# Designing a minibinder against a cyanobacterial VapC toxin

The target is a VapC family toxin of a type II toxin-antitoxin system, from Cyanophyceae.

Target sequence: MSIITKLELIVGCRNKQELDSLDKFLRQFSIIQLNAQISLKAEQLMGSYYLSHGLLIPDALIAATAIENQIPLLSKNQRDYRFISELNLLKYP

Starting binder, an 84-residue minibinder: NRVEDLIDVFIQVMVDLSVKTLKKVADILADTVQVEVRKQNKNLSKKKRKELAKLAKKVRKSVHNKKKVKKAAKELKKFVRQVL

Structure prediction before any mutation:
């Protein structure tokens, strides 16, 4: 799981009880941190796909994390990622 | 197995989550369960994969009613137990 996905979930929490319960769920996952290689890849993806496809900054960072770690991405939002040729996007389902 | 454990943790924590957060967590659960079941049972038939996807979708579609999402998660867990 990308750290970006975790941060987006944290932003949705309304109180500490909800955050603590979310953390219990998220501890079941390995969290992939950002690094310089991921940020440079995200910059490249934004440069390549923002004007043509409206690529959003969180999606670029998630895709860059998957590309740089050589892992597939599963998302129900196929349209948000399908145009990124470097990304191993799994079919949904 | 680890997939059933993940579903159990979801059932445990879902009661404390807002509908907005629960939608996002249910999406993650649905996606992860499908990926992990297909990974651990590479001989899973196309019919079984479609049933898995249907059960996972039911969890996502039920998040507005915590009784319904809990029931849907338990059904998903039962299916996972049968195929793993």
């Amino acid at each position: 799981m990308s750290i970006i996905t975790k941060l987006e979930l944290i932003v949705g929490c309304r109180n500490k009880q909800e955050l603590d319960s979310l953390d219990k769920f998220l501890r079941q996952f390995s969290i992939i941190q950002l690094n310089a290689q991921i940020s440079l890849k995200a910059e490249q993806l934004m440069g390549s796909y923002y004007l043509s496809h409206g690529l959003l900054i969180p999606d670029a960072l998630i895709a860059a994390t998957a590309i740089e770690n050589q892992i597939p991405l599963l998302s129900k939002n196929q349209r948000d990622y399908r145009f990124i040729s470097e990304l191993n996007l799994l079919k949904y389902p | 197995n680890r997939v059933e454990d993940l579903i159990d943790v979801f059932i445990q924590v879902m009661v404390d989550l807002s509908v907005k957060t629960l939608k996002k967590v249910a999406d993650i659960l649905a996606d992860t369960v499908q990926v992990e079941v297909r990974k651990q049972n590479k001989n899973l038939s196309k019919k079984k994969r479609k049933e898995l996807a249907k059960l996972a979708k039911k969890v996502r579609k039920s998040v507005h009613n915590k009784k319904k999402v809990k029931k849907a998660a338990k059904e998903l867990k039962k299916f996972v137990r049968q195929v793993l």

All the structures and binding effects discussed here are inferred by computation, and none has been observed in an experiment.

## 1. K20H

What is the verdict on K20H: tighter, looser or the same predicted binding? The same. In the binder's second helix, K20 has no steady contact with the target, while histidine rests against the target's G12. Glycine leaves room for a ring to approach, but this touch apparently adds little. The starting design remains the running best.

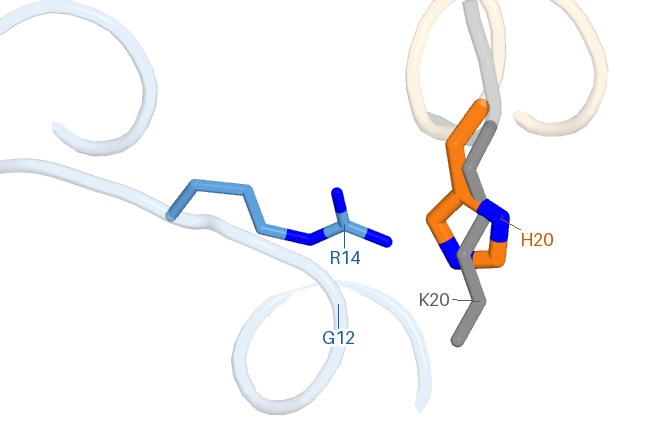
K20H near target G12 and R14, with the old side chain in gray, the new one in orange and target residues in blue. These views use one predicted model apiece and draw its polar contacts as dashes; the discussion ignores those that don't recur across predictions.

## 2. S18E and L29E

Are S18E and L29E expected to increase affinity for the target? No, a decrease is expected. The binder's S18, in the loop between its first two helices, hydrogen bonds to target E18 through both backbone and side chain. Glutamate keeps only the backbone bond, loses a contact with target R14 and brings like charges together. In helix 2, L29E sets another charge against the target's nonpolar F25. Either could be costly, and neither is kept.

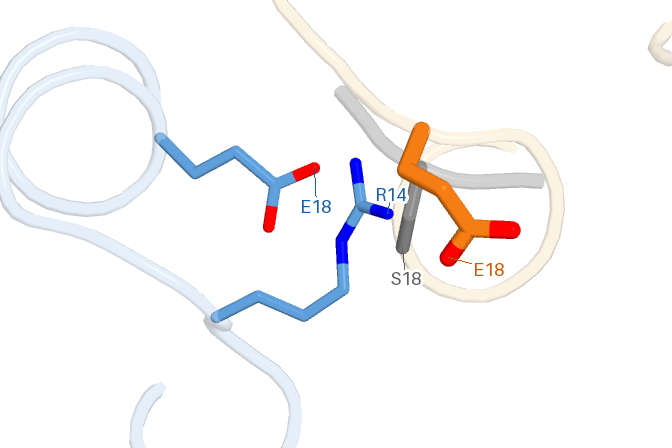
S18E with target R14 and E18.

## 3. L17F

Is L17F predicted to strengthen or weaken binding? Neither; predicted binding stays about the same. L17, in the binder's loop, only grazes target E18, S21 and L22. The larger phenylalanine settles against S21 and L22, so there seems to be room for a ring but little reward for it. Leucine stays.

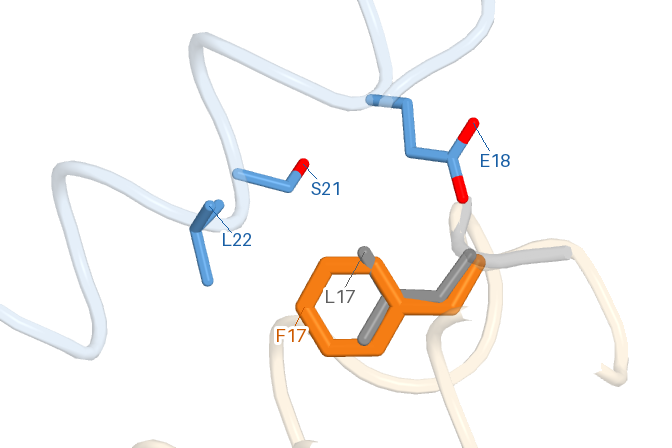
L17F with target E18, S21 and L22.

## 4. L17I, K24L and L29K

Do L17I, K24L and L29K do anything to predicted binding? Yes, they weaken it greatly. The binder can no longer be placed on the target with confidence, so there are no new contacts to read. Beforehand, its loop residue L17 skims the surface, while in helix 2 its K24 lies against target L9 and its L29 against target F25. Putting a charge beside that aromatic ring is a plausible cause, though the changes cannot be separated. All are dropped.

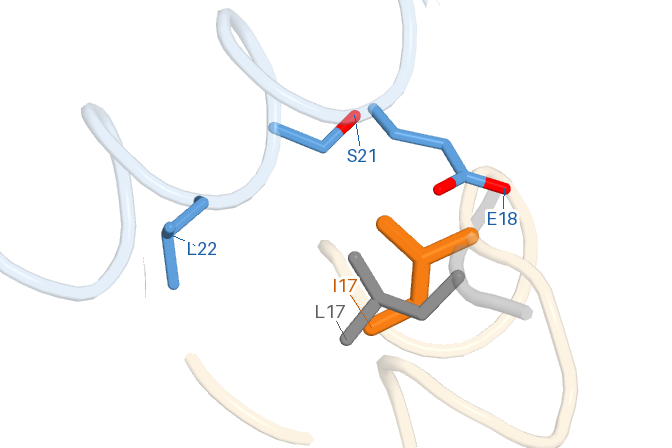
L17I with target E18, S21 and L22.

## 5. V25A, D27S and I28N

True or false: V25A, D27S and I28N together weaken predicted binding? True, it becomes weaker. All sit in the binder's helix 2. I28 covers a hydrophobic patch formed by target M1, L9, F25 and F29, of which polar asparagine reaches only M1. Alanine at 25 still meets target F25, with a smaller side chain, and serine at 27 gives up a salt bridge to target K76. Thinner cover for the patch is a likely explanation, and the starting design stands.

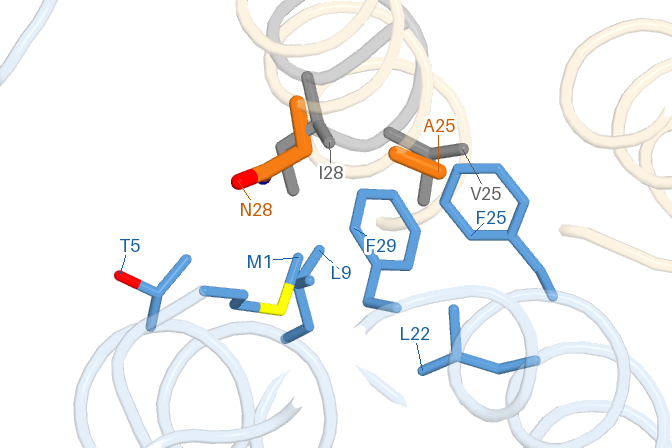
I28N and V25A with target M1, T5, L9, L22, F25 and F29.

## 6. K24R, D31E and K57D

Do K24R, D31E and K57D improve binding? Yes, they are predicted to. Arginine at binder position 24 keeps lysine's contact with target L9 and adds a salt bridge and a hydrogen bond to target E8, the latter to its backbone. The broad guanidinium group suits such double duty.

Further along helix 2, D31E gives up a hydrogen bond to target Y92. That tyrosine now bonds to the binder's Q34 and to the new D57 in helix 3, where lysine had no steady contact. The binder's D27 loses its salt bridge to target K76. The credit belongs to the changes as a group, and this variant becomes the running best.

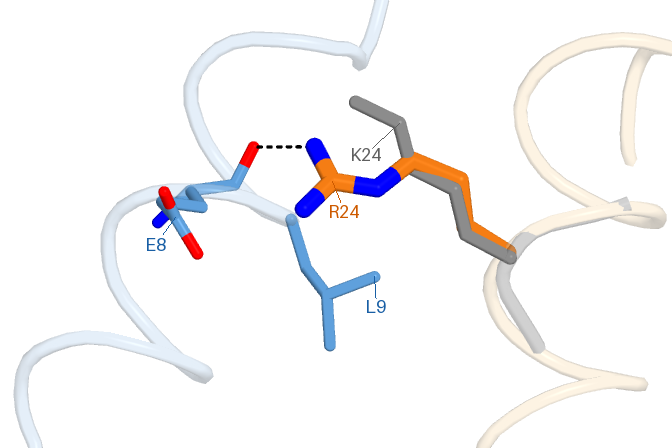
K24R with target E8 and L9.

## 7. R60Q

Tighter, looser or the same: what is the prediction for R60Q? Tighter. R60, in the binder's helix 3, presses its positive charge close to target K76. Neutral glutamine hardly touches that lysine, and the binder's D57 now forms a salt bridge with it. Relief from repulsion probably outweighs the hydrogen bonds that binder Q34 and D57 lose to target Y92. R60Q joins the running best.

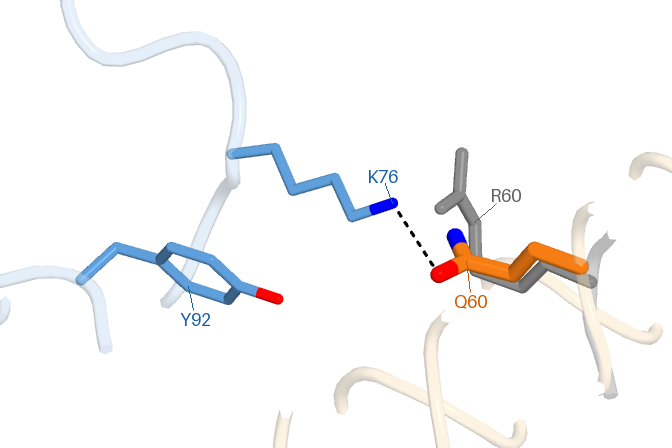
R60Q with target K76 and Y92.

## 8. K20H and V35K

Should we expect K20H and V35K to raise affinity? Yes, an increase is expected. Histidine again meets target G12. Later in the binder's helix 2, V35 touches target L74; lysine preserves that contact, extends to target P72 and hydrogen bonds to its backbone. A long nonpolar stem with a polar tip suits such a mixed surface. Binder Q34 also regains its bond to target Y92.

Since K20H alone made little difference, V35K is the likelier contributor, although that earlier test used a different background. Both are carried forward.

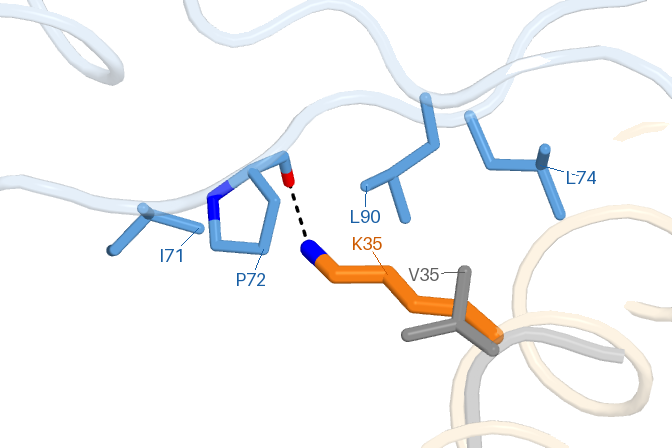
V35K with target I71, P72, L74 and L90.

## 9. S18K and E31I

Are S18K and E31I predicted to strengthen or weaken binding? Neither; the prediction hardly moves. Lysine in the binder's loop keeps the backbone bond to target E18 but loses serine's side-chain bond, and forms no salt bridge despite its opposite charge. In helix 2, isoleucine lies against target L74 and Y92, where glutamate only brushed L74 and S75. Gains and losses may cancel, and the running best is unchanged.

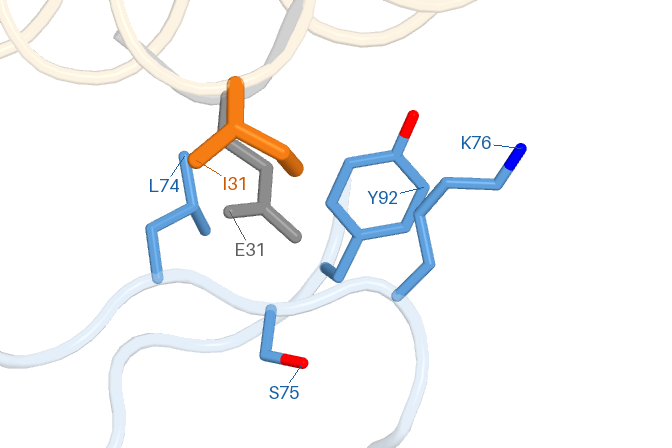
E31I with target L74, S75, K76 and Y92.

## 10. E31D and Q34W

Do E31D and Q34W, both in the binder's helix 2, have any effect on predicted binding? Yes, they weaken it. Aspartate recovers its original contacts with target L74 and Y92, including the hydrogen bond. Tryptophan, however, trades glutamine's bond to Y92 for contact with target P93, and the neighboring binder K35 loses its bond to the backbone of target P72. The bulky ring may unsettle this end of the helix. Neither change is retained.

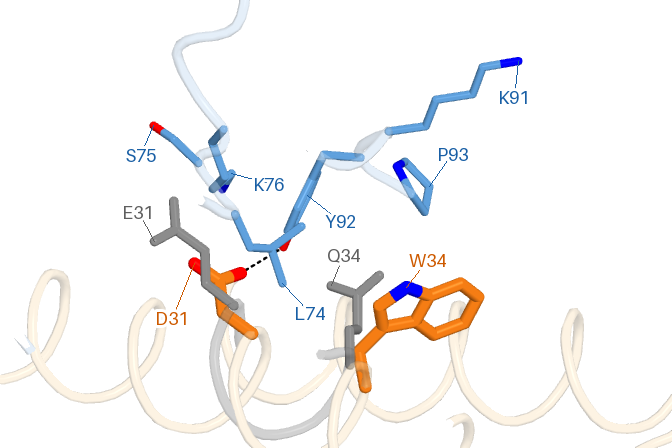
E31D and Q34W with target L74, S75, K76, K91, Y92 and P93.

## 11. L6F, H20Q and V25P

True or false: L6F, H20Q and V25P make this a weaker binder? True, by prediction. Phenylalanine in the binder's helix 1 meets the same target F25, Q28 and F29 as leucine, while glutamine at 20 lets go of target G12. Proline at 25 keeps target F25 and reaches L9 and L22 as well. Yet proline cannot donate the backbone hydrogen bond a helix needs, so strain in helix 2 may outweigh its extra contacts. The variant is set aside.

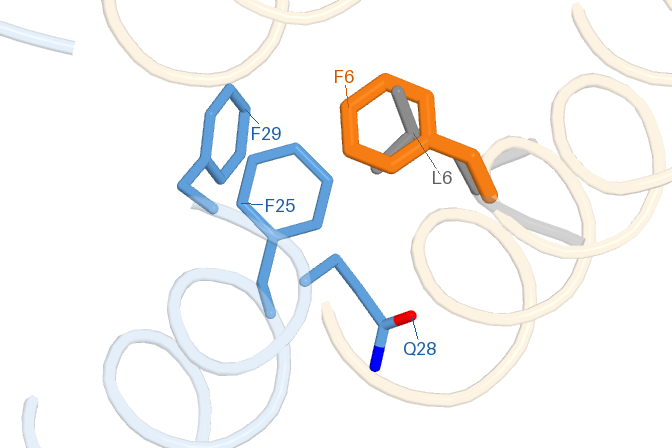
L6F with target F25, Q28 and F29.

## 12. I28T

Does I28T improve predicted binding? No, it is roughly neutral. Threonine in the binder's helix 2 loses target M1 and T5 but holds L9, F25 and F29. Like isoleucine, it is branched near the backbone and carries a methyl group, which asparagine lacks. This suggests that covering the center of the patch matters more than reaching its rim. Isoleucine stays.

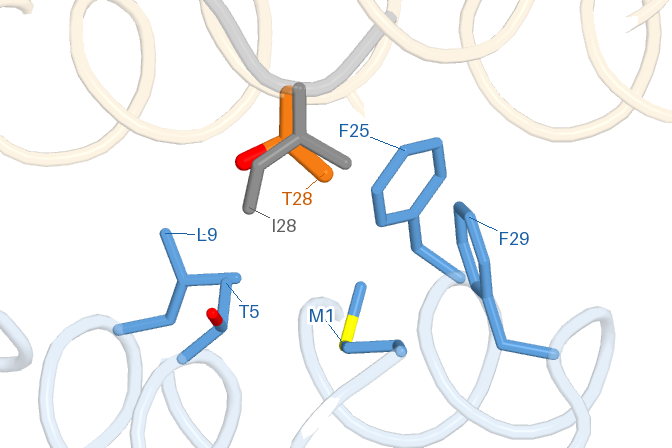
I28T with target M1, T5, L9, F25 and F29.

## 13. T21H and K50Y

What is the verdict on T21H with K50Y: tighter, looser or the same? The same, as modelled. Histidine, early in the binder's helix 2, keeps threonine's hydrogen bond to target E18, adds one to the backbone of target L9 and nestles against G12, C13 and L22. Tyrosine in helix 3 makes fuller contact with target P93 than lysine did. But binder S18, H20 and R24 all give up contacts, perhaps offsetting the gains. Neither change is adopted.

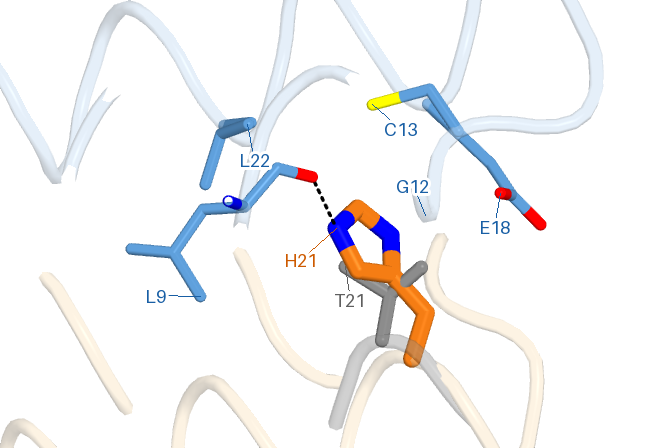
T21H with target L9, G12, C13, E18 and L22.

## 14. V13Y, L29F and A53L

Are V13Y, L29F and A53L expected to increase affinity? No, a large decrease is expected. Each enlarges a binder side chain. Tyrosine in helix 1 keeps valine's contact with target K24 but loses S21, while leucine in helix 3 leans on target Y92 and P93, which alanine only grazed. Phenylalanine at 29 still meets target F25, but the adjacent binder I28 comes away from both F25 and M1. Added bulk may be prying open a close fit, and the running best stands.

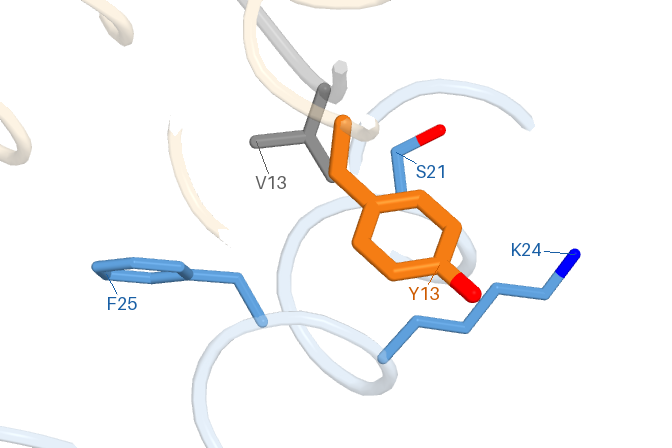
V13Y with target S21, K24 and F25.

## 15. L29W and R38L

Are L29W and R38L predicted to strengthen or weaken binding? To weaken it, and by a lot. Both lie in the binder's helix 2. Leucine cannot replace the hydrogen bond from R38 to the backbone of target K91, and makes no steady contact. Tryptophan touches target F25, but binder L6, V9 and F10 all lose their hold on that ring, as though crowded out. Either effect could contribute, and both changes are discarded.

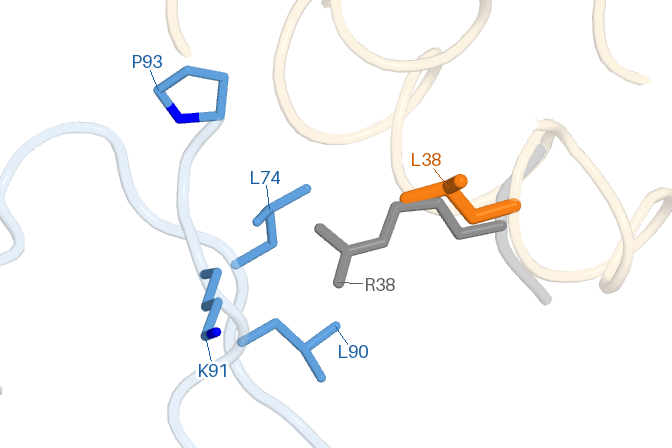
R38L with target L74, L90, K91 and P93.

## 16. V69T

Does V69T do anything to binding at all? Not really; it is predicted to be neutral. Position 69 lies in the binder's helix 4, where neither valine nor the similarly shaped threonine steadily touches the target. A new contact between binder R49 and target P93 brings no evident benefit. Valine stays.

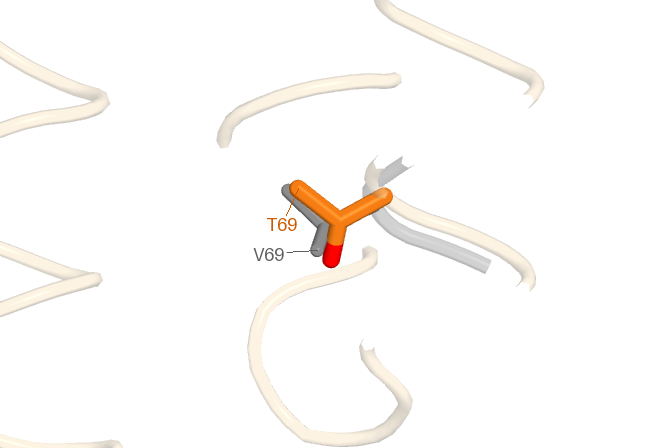
V69T, with no target residue close enough to be drawn.

## 17. A53V

True or false: A53V weakens predicted binding? False; it barely shifts. Valine in the binder's helix 3 rests on target P93, which alanine only skimmed. Meanwhile, the salt bridge to target K76 passes from binder D57 to D27, and binder E31 gains contact with target Y92 as Q34 loses some. Contacts seem to be exchanged without net gain, and the change is not kept.

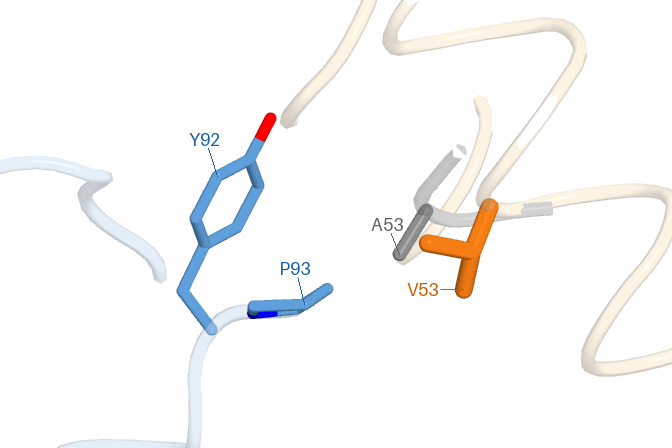
A53V with target Y92 and P93.

## What the target asks of a binder

The best design overall is variant 8, carrying K20H, K24R, D31E, V35K, K57D and R60Q. It is predicted to bind far better than the start, with a confidently modelled interface.

Final sequence: NRVEDLIDVFIQVMVDLSVHTLKRVADILAETVQKEVRKQNKNLSKKKRKELAKLADKVQKSVHNKKKVKKAAKELKKFVRQVL

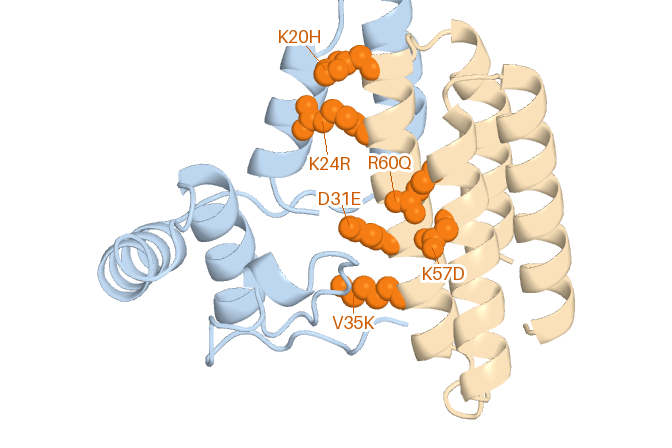
The whole final complex, with the target in pale blue, the binder in pale orange and side chains that differ from the start as orange spheres.

The predictions favor nonpolar side chains of about the present size around target F25 and the neighboring L9 and F29, supplied by binder L6, V9, F10, V25, I28 and L29. Position 28 tolerates threonine. Every variant that replaces L29, with a charge or an aromatic ring, fares worse, though always alongside other changes.

Around this core, they favor polar groups matched to the target: binder D16 for target S21, S18 and T21 for target E18, and R24 for target E8. Binder Q34 and D57 serve target Y92, while the long K35 and R38 reach the target's backbone at P72 and K91. Near target K76, an acidic residue at binder position 57 and a neutral one at 60 are the favored pairing, and removing the positive charge at 60 is the only gain traced to a single change.

The predictions argue against like charges facing target K76 or, less certainly, E18, against proline within helix 2, and against crowding target F25 or stripping its nonpolar cover. Extra contact alone, as at binder positions 17 and 53, brings no predicted gain.